# Recognizing a mixed nonpolar and acidic surface on RidA

A surface that mixes hydrocarbon side chains, exposed backbone and carboxylates poses a chemical problem. A partner has to displace water from the nonpolar parts while compensating any polar groups it covers along the way. The site considered here, formed by loops and strands of the enamine deaminase RidA from Planctomycetota, is such a surface.

Target sequence: MKSGLTVAMNGKFMTSPQICRIGDSPRWADIVIYQGIARWVEVASDLSAPAATQIRQVLQQIDATLDQIGSSRESLLQIIIHLADLADAAELNQQWDQWVPPGHAPVRACVQSGLGSGCKVEMIIEAAVS

Starting minibinder, 65 residues: SLELLDHYQAIFDSGEMGSAYFRAFERFAQDNVKKSETIRERALALMRKNGFERLAERLLEKYRQ

This is the structural model for those sequences.
Amino acid sequence: MKSGLTVAMNGKFMTSPQICRIGDSPRWADIVIYQGIARWVEVASDLSAPAATQIRQVLQQIDATLDQIGSSRESLLQIIIHLADLADAAELNQQWDQWVPPGHAPVRACVQSGLGSGCKVEMIIEAAVS
Amino acid sequence: SLELLDHYQAIFDSGEMGSAYFRAFERFAQDNVKKSETIRERALALMRKNGFERLAERLLEKYRQ
Repeated sequence: MKSGLTVAMNGKFMTSPQICRIGDSPRWADIVIYQGIARWVEVASDLSAPAATQIRQVLQQIDATLDQIGSSRESLLQIIIHLADLADAAELNQQWDQWVPPGHAPVRACVQSGLGSGCKVEMIIEAAVS
Repeated sequence: SLELLDHYQAIFDSGEMGSAYFRAFERFAQDNVKKSETIRERALALMRKNGFERLAERLLEKYRQ
């Protein structure tokens, strides 16, 4: 079954690709899926934890979101990483290198950024979904 | 914990809030709504101040269950 809707425009029908938006907020979506690509953001569940713990939590939360949407680490396309302090990059890379499946590294940028109170890592993720 | 609530309060007070912080805050509030009257009351106040009325309603529904 095609899930797309045809929308009339000036008397002609056009196929409207479906954008799937998951979340309860009027200001933002938790996850957006469009044309086989999912997009979302992760911060650690415990913002009072030290950086090593927050990094581990974010990677685990990405795994949980990948499971939720029927995707996997092998389908990651891009991850933009914001660190509150680039001194934490060594710890990030130690955990990252163990987490990324061989041969399936996403496009990655890692930059220092001003983050919310207590937040030491934020990741912006794109992944392919079937 | 009250330290974690202080972090969320600071984030809301700065005016910067995104989907990730919002989801983390909601999880924190839901996990603590029955455990701490102080956290419940402060979380509700913060939700209402910022116009998150549906979130506040869901938190109260959790509390009543």

All structures described here, and every gain, loss or neutral effect, are computational estimates rather than measurements. Each variant carries one mutation in the binder and is compared with the baseline, the best design up to that point.

## Helix 1 and the approach to helix 2

His7Arg, in helix 1 of the binder, is predicted to disfavor binding. The histidine lies against target Leu47, Ser48, Ser117 and Gly118 and hydrogen-bonds to Ser117, so it spans two loops. The arginine variant cannot be placed reliably on the target, which leaves only the inference that a compact ring suits this junction better than a long, charged chain.

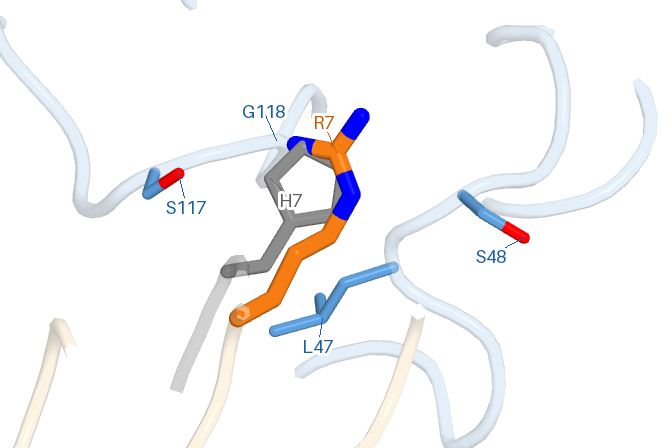
His7Arg, with the old side chain in gray, the new one in orange, and target Leu47, Ser48, Ser117 and Gly118 in blue. Only one of the repeated predictions is pictured each time, with dashes for its possible hydrogen bonds; only those that persist from model to model count as bonds in the text.

The predicted effect of Gly18Ile is that binding gets weaker. Binder Gly18, in the loop before helix 2, only grazes target Trp28, and the variant yields no trustworthy complex. A branched side chain may crowd the loop or resist a backbone shape that glycine adopts easily.

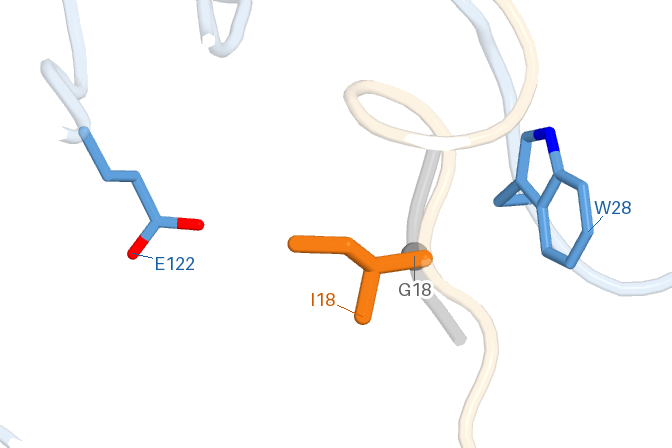
Gly18Ile beside target Trp28 and Glu122.

Ile11Val, in helix 1, is expected to leave the binder holding the target less tightly. Isoleucine rests on target Gly116 and Ser117, where the glycine allows a close approach to the backbone. The valine complex is uncertain, but a side chain one carbon smaller may fall short of that surface.

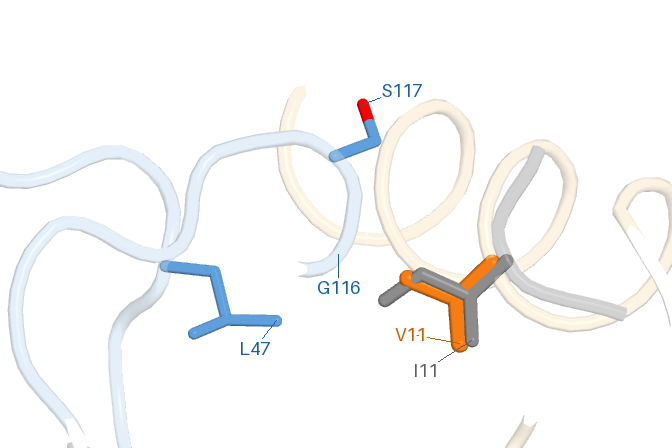
Ile11Val with target Leu47, Gly116 and Ser117.

In helix 2, Phe22Met keeps predicted binding about steady. Both side chains lean on target Trp28, which suggests that this contact need not be aromatic. Elsewhere, binder Ser19 gains a hydrogen bond to the backbone of target Ala29, while binder Arg58 stops packing against target Asp24. With no clear advantage to methionine, Phe22 stays.

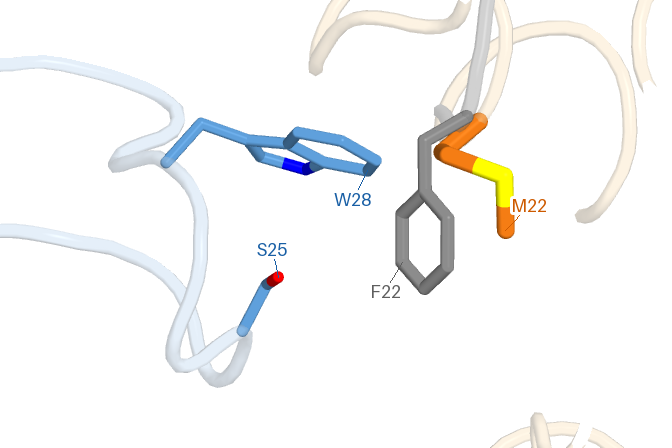
Phe22Met near target Ser25 and Trp28.

Tyr8Phe, within helix 1, is computed to favor binding strongly. Either ring contacts target Leu47, and the variant loses the packing of binder Arg58 on target Asp24, so the contacts do not explain the gain. One possibility is that the tyrosine hydroxyl gives up water without finding a partner. The Phe8 variant becomes the baseline.

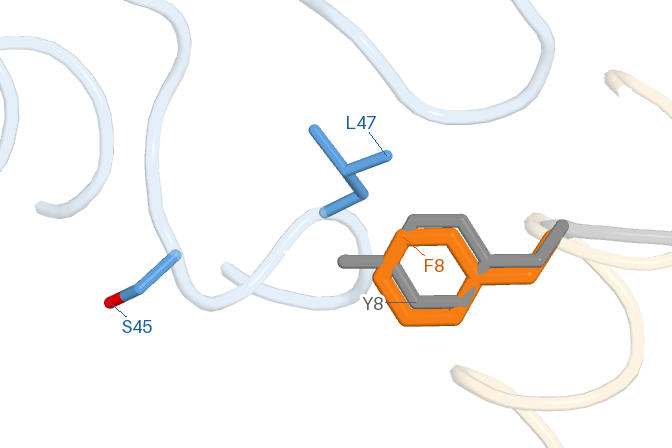
Tyr8Phe alongside target Ser45 and Leu47.

## Between the target's Leu47 and Gly116 loops

The predicted effect of Tyr21Trp is that binding gets much weaker. From helix 2, the tyrosine reaches target Val43, Leu47, Gly116 and Cys119 and hydrogen-bonds to the Gly116 backbone. No dependable binding mode emerges for tryptophan, whose fused rings are plausibly too large for this space.

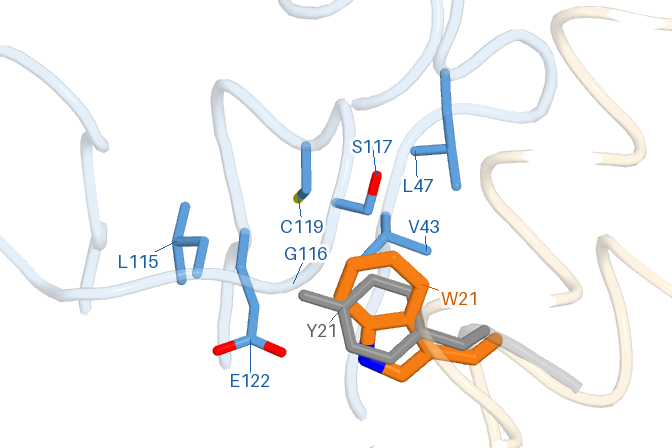
Tyr21Trp among target Val43, Leu47, Gly116 and Cys119.

Tyr21Phe is expected to leave the binder less tightly bound. The ring still meets target Val43, Leu47 and Cys119, but both the hydrogen bond and the packing with Gly116 disappear. The contrast with binder position 8 suggests that a tyrosine hydroxyl earns its place at an interface when it has a partner.

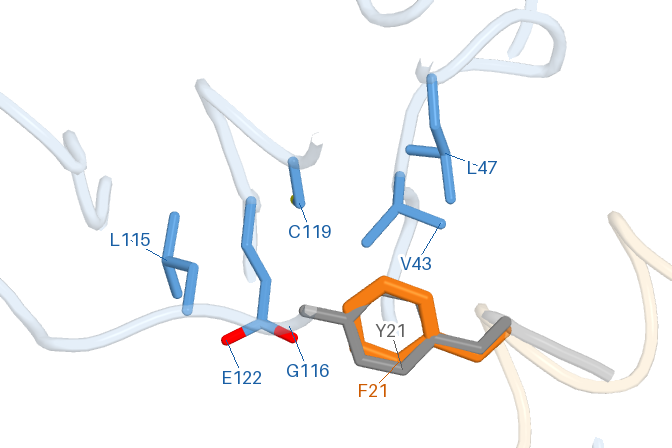
Tyr21Phe with target Val43, Leu47, Gly116 and Cys119.

Ile11Asp sharply lowers computed binding. It replaces the hydrocarbon that covers target Gly116 and Ser117 with a carboxylate, and the binder no longer has a well-defined placement. Burying a charge here is probably costly. Together with the valine variant, this points to a need for nonpolar bulk with enough reach.

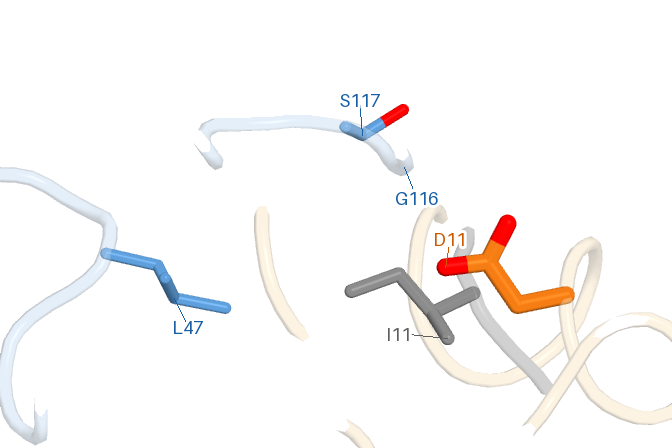
Ile11Asp near target Leu47, Gly116 and Ser117.

His7Arg, now on the Phe8 baseline, is predicted to disfavor binding strongly. Arginine keeps the contacts with target Leu47, Ser117 and Gly118, including the Ser117 hydrogen bond, but loses Ser48. A salt bridge that this baseline makes between binder Arg23 and target Asp30 also breaks. Keeping the hydrogen bond is apparently not enough, and the fit of the ring may matter too.

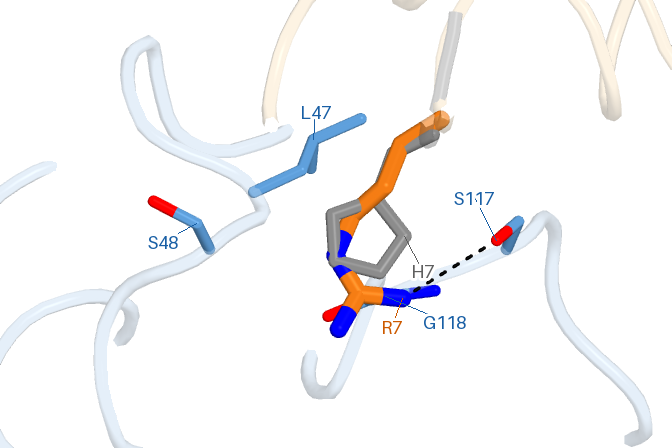
His7Arg beside target Leu47, Ser48, Ser117 and Gly118.

## The central strands and their flanking loops

Ala20Asp, in helix 2, is predicted to weaken binding. Alanine fits against target Val41, Glu42 and Val43. Aspartate keeps only Val41 of these and meets target Glu122, bringing two negative charges together. Among several other shifts, binder Glu26 approaches another like charge, target Asp24. New hydrogen bonds to target Ala29 and Thr65 seem insufficient to offset the repulsion and lost packing.

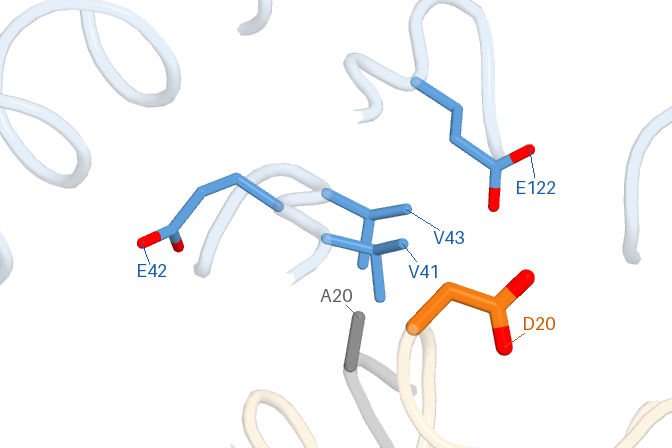
Ala20Asp with target Val41, Glu42, Val43 and Glu122.

Ser19Met is expected to leave the binder holding on far less tightly. The serine sits at the start of helix 2, against target Trp28. The methionine variant gives no reliable structure of the complex, so a lack of room for the longer chain is only a plausible reading.

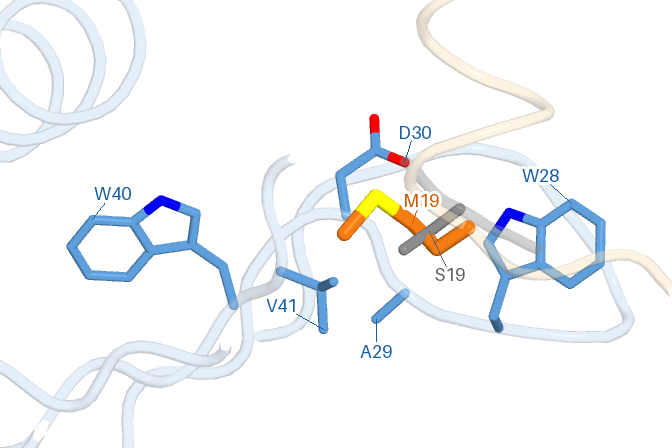
Ser19Met among target Trp28, Ala29, Asp30, Trp40 and Val41.

Near the start of helix 1, Leu4Gln greatly lowers modelled binding. Leucine touches target Asp46 and Leu47, whereas glutamine keeps Asp46, gives up Leu47 and hydrogen-bonds to the Ser45 backbone. Binder Tyr21 also parts from target Leu47, and binder Arg23 trades its bridge to target Asp30 for a hydrogen bond to Thr65. The new polar contacts appear not to repay these losses.

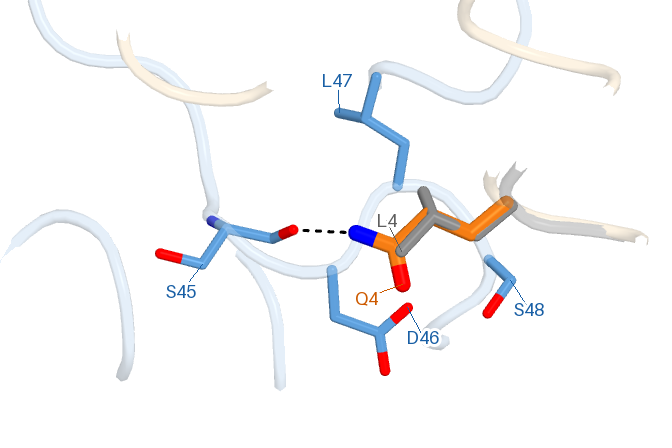
Leu4Gln alongside target Ser45, Asp46, Leu47 and Ser48.

Tyr21Gln is computed to disfavor binding heavily. Of the tyrosine's target partners only Val43 remains, and the hydrogen bond to Gly116 is gone. Binder Arg58 regains its packing on target Asp24, while binder Arg23 loses its bridge to Asp30. A flexible amide seems unable to replace a ring that both fills the space and positions a hydroxyl.

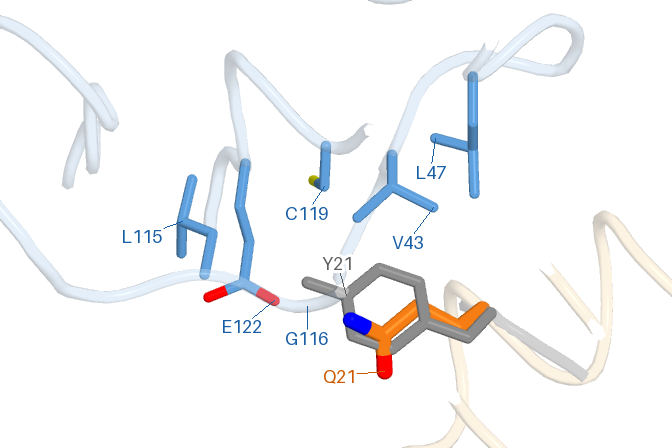
Tyr21Gln near target Val43, Leu47, Gly116 and Cys119.

The predicted effect of Ser19Asn is that binding gets weaker. Asparagine still contacts target Trp28, but the bridge from binder Arg23 to target Asp30 is again missing. Since both asparagine and methionine fare worse than serine, small size may count for more here than polarity alone.

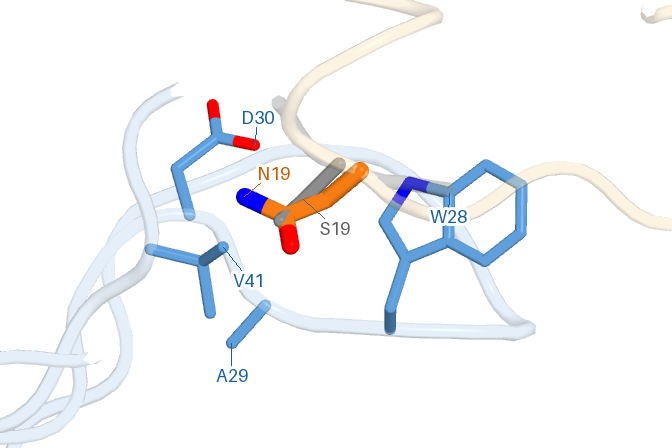
Ser19Asn with target Trp28, Ala29, Asp30 and Val41.

Arg23Met, in helix 2, is expected to leave the binder much more loosely bound. Arginine forms salt bridges with target Asp30 and Glu42 and donates a hydrogen bond to the Val41 backbone. Methionine preserves only the packing against Asp30, which implies that the value of this residue lies mainly in its charged guanidinium group.

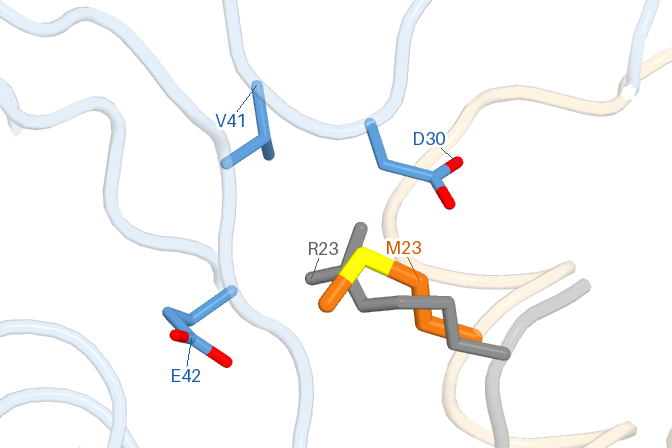
Arg23Met beside target Asp30, Val41 and Glu42.

## The edges at target Leu47 and Asp24

Phe8Met lowers predicted binding by a wide margin. Phenylalanine sits firmly on target Leu47, which methionine scarcely reaches, and binder Arg23 loses its bridge to target Asp30. Although the same exchange is tolerated at binder position 22, position 8 seems to call for a side chain that is both rigid and wholly nonpolar.

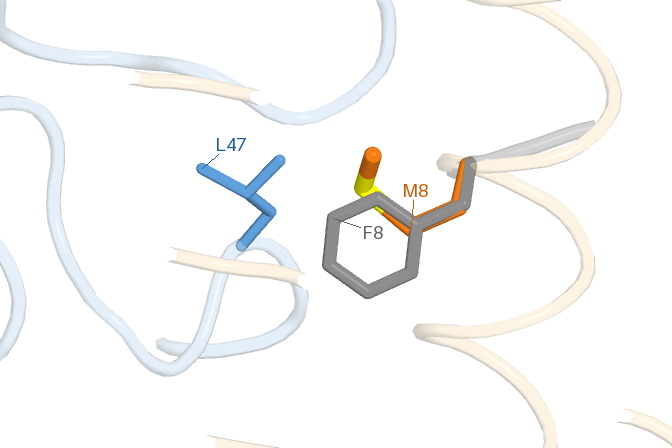
Phe8Met with target Leu47.

Leu55His, in helix 4, is predicted to favor binding. Leucine has no lasting contact with the target, whereas histidine lies against target Asp24 and hydrogen-bonds to it. Binder Ser19 also gains a hydrogen bond to target Asp30. The benefit probably comes from offering a polar partner to an acidic residue that leucine cannot engage. His55 joins Phe8 in the baseline.

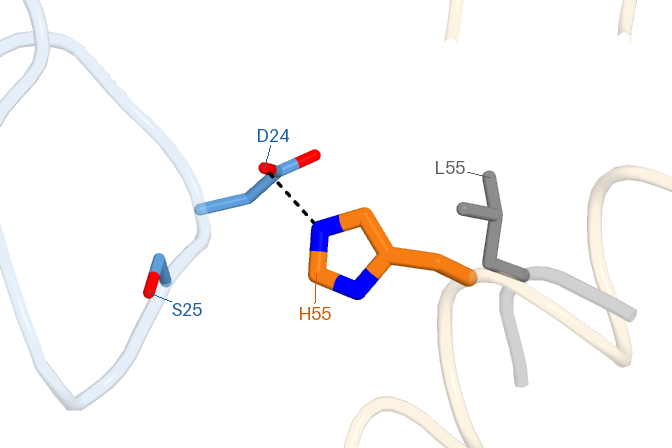
Leu55His near target Asp24 and Ser25.

The expected effect of Leu4Asn is that binding gets neither stronger nor weaker. Asparagine keeps target Asp46 and exchanges packing on Leu47 for hydrogen bonds to the backbones of Ser45 and Leu47. Binder Arg27 gains a salt bridge to target Glu42 and a contact with Gln61, and binder Arg23 exchanges its Asp30 bridge for a bond to target Thr65. Meanwhile, binder Ser19 loses its bond to target Asp30, and binder Tyr21 loses its contact with Leu47.

Glutamine suffers similar losses and fares much worse, so the extra backbone bond or the new salt bridge may compensate here, although the two variants have different baselines. Leu4 is retained.

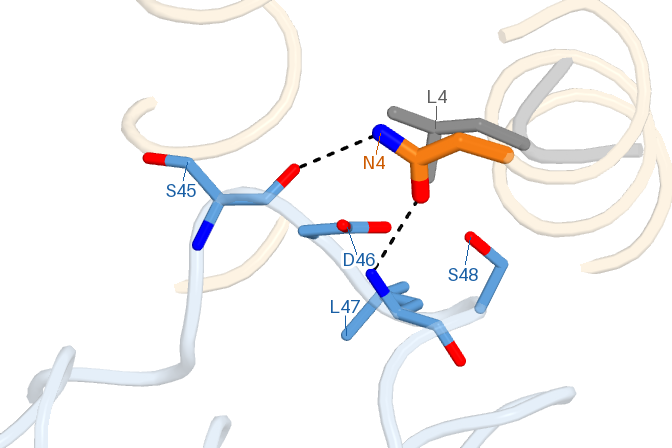
Leu4Asn with target Ser45, Asp46, Leu47 and Ser48.

## The interface as a whole

The best design of the series combines Tyr8Phe and Leu55His and is predicted to bind far better than the starting design.

Final sequence: SLELLDHFQAIFDSGEMGSAYFRAFERFAQDNVKKSETIRERALALMRKNGFERHAERLLEKYRQ

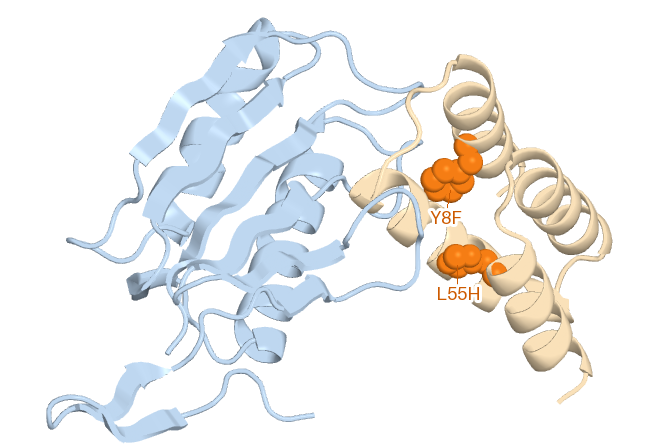
The final complex, with the target in pale blue, the binder in pale orange, and the changed side chains, Phe8 and His55, as orange spheres.

Around target Leu47 and Gly116, the predictions favor closely fitted binder side chains: histidine at 7, phenylalanine at 8, isoleucine at 11, and tyrosine at 21, where the hydroxyl has a backbone partner. Where the binder approaches target Trp28 and Val41, they favor the small residues Gly18, Ser19 and Ala20. The target's acidic groups are best met by hydrogen-bond donors, with the positively charged binder Arg23 between Asp30 and Glu42, and binder His55 beside Asp24. There is some latitude at binder position 22, which accepts methionine, and at position 4, where asparagine is tolerated but glutamine is not.

The predictions argue against carboxylates at binder positions 11 and 20, extra bulk at 18 and 19, arginine at 7, and loss of the charge at 23. They also discourage shortening Ile11, placing tyrosine or methionine at 8, and enlarging Tyr21 or stripping it of its ring or hydroxyl.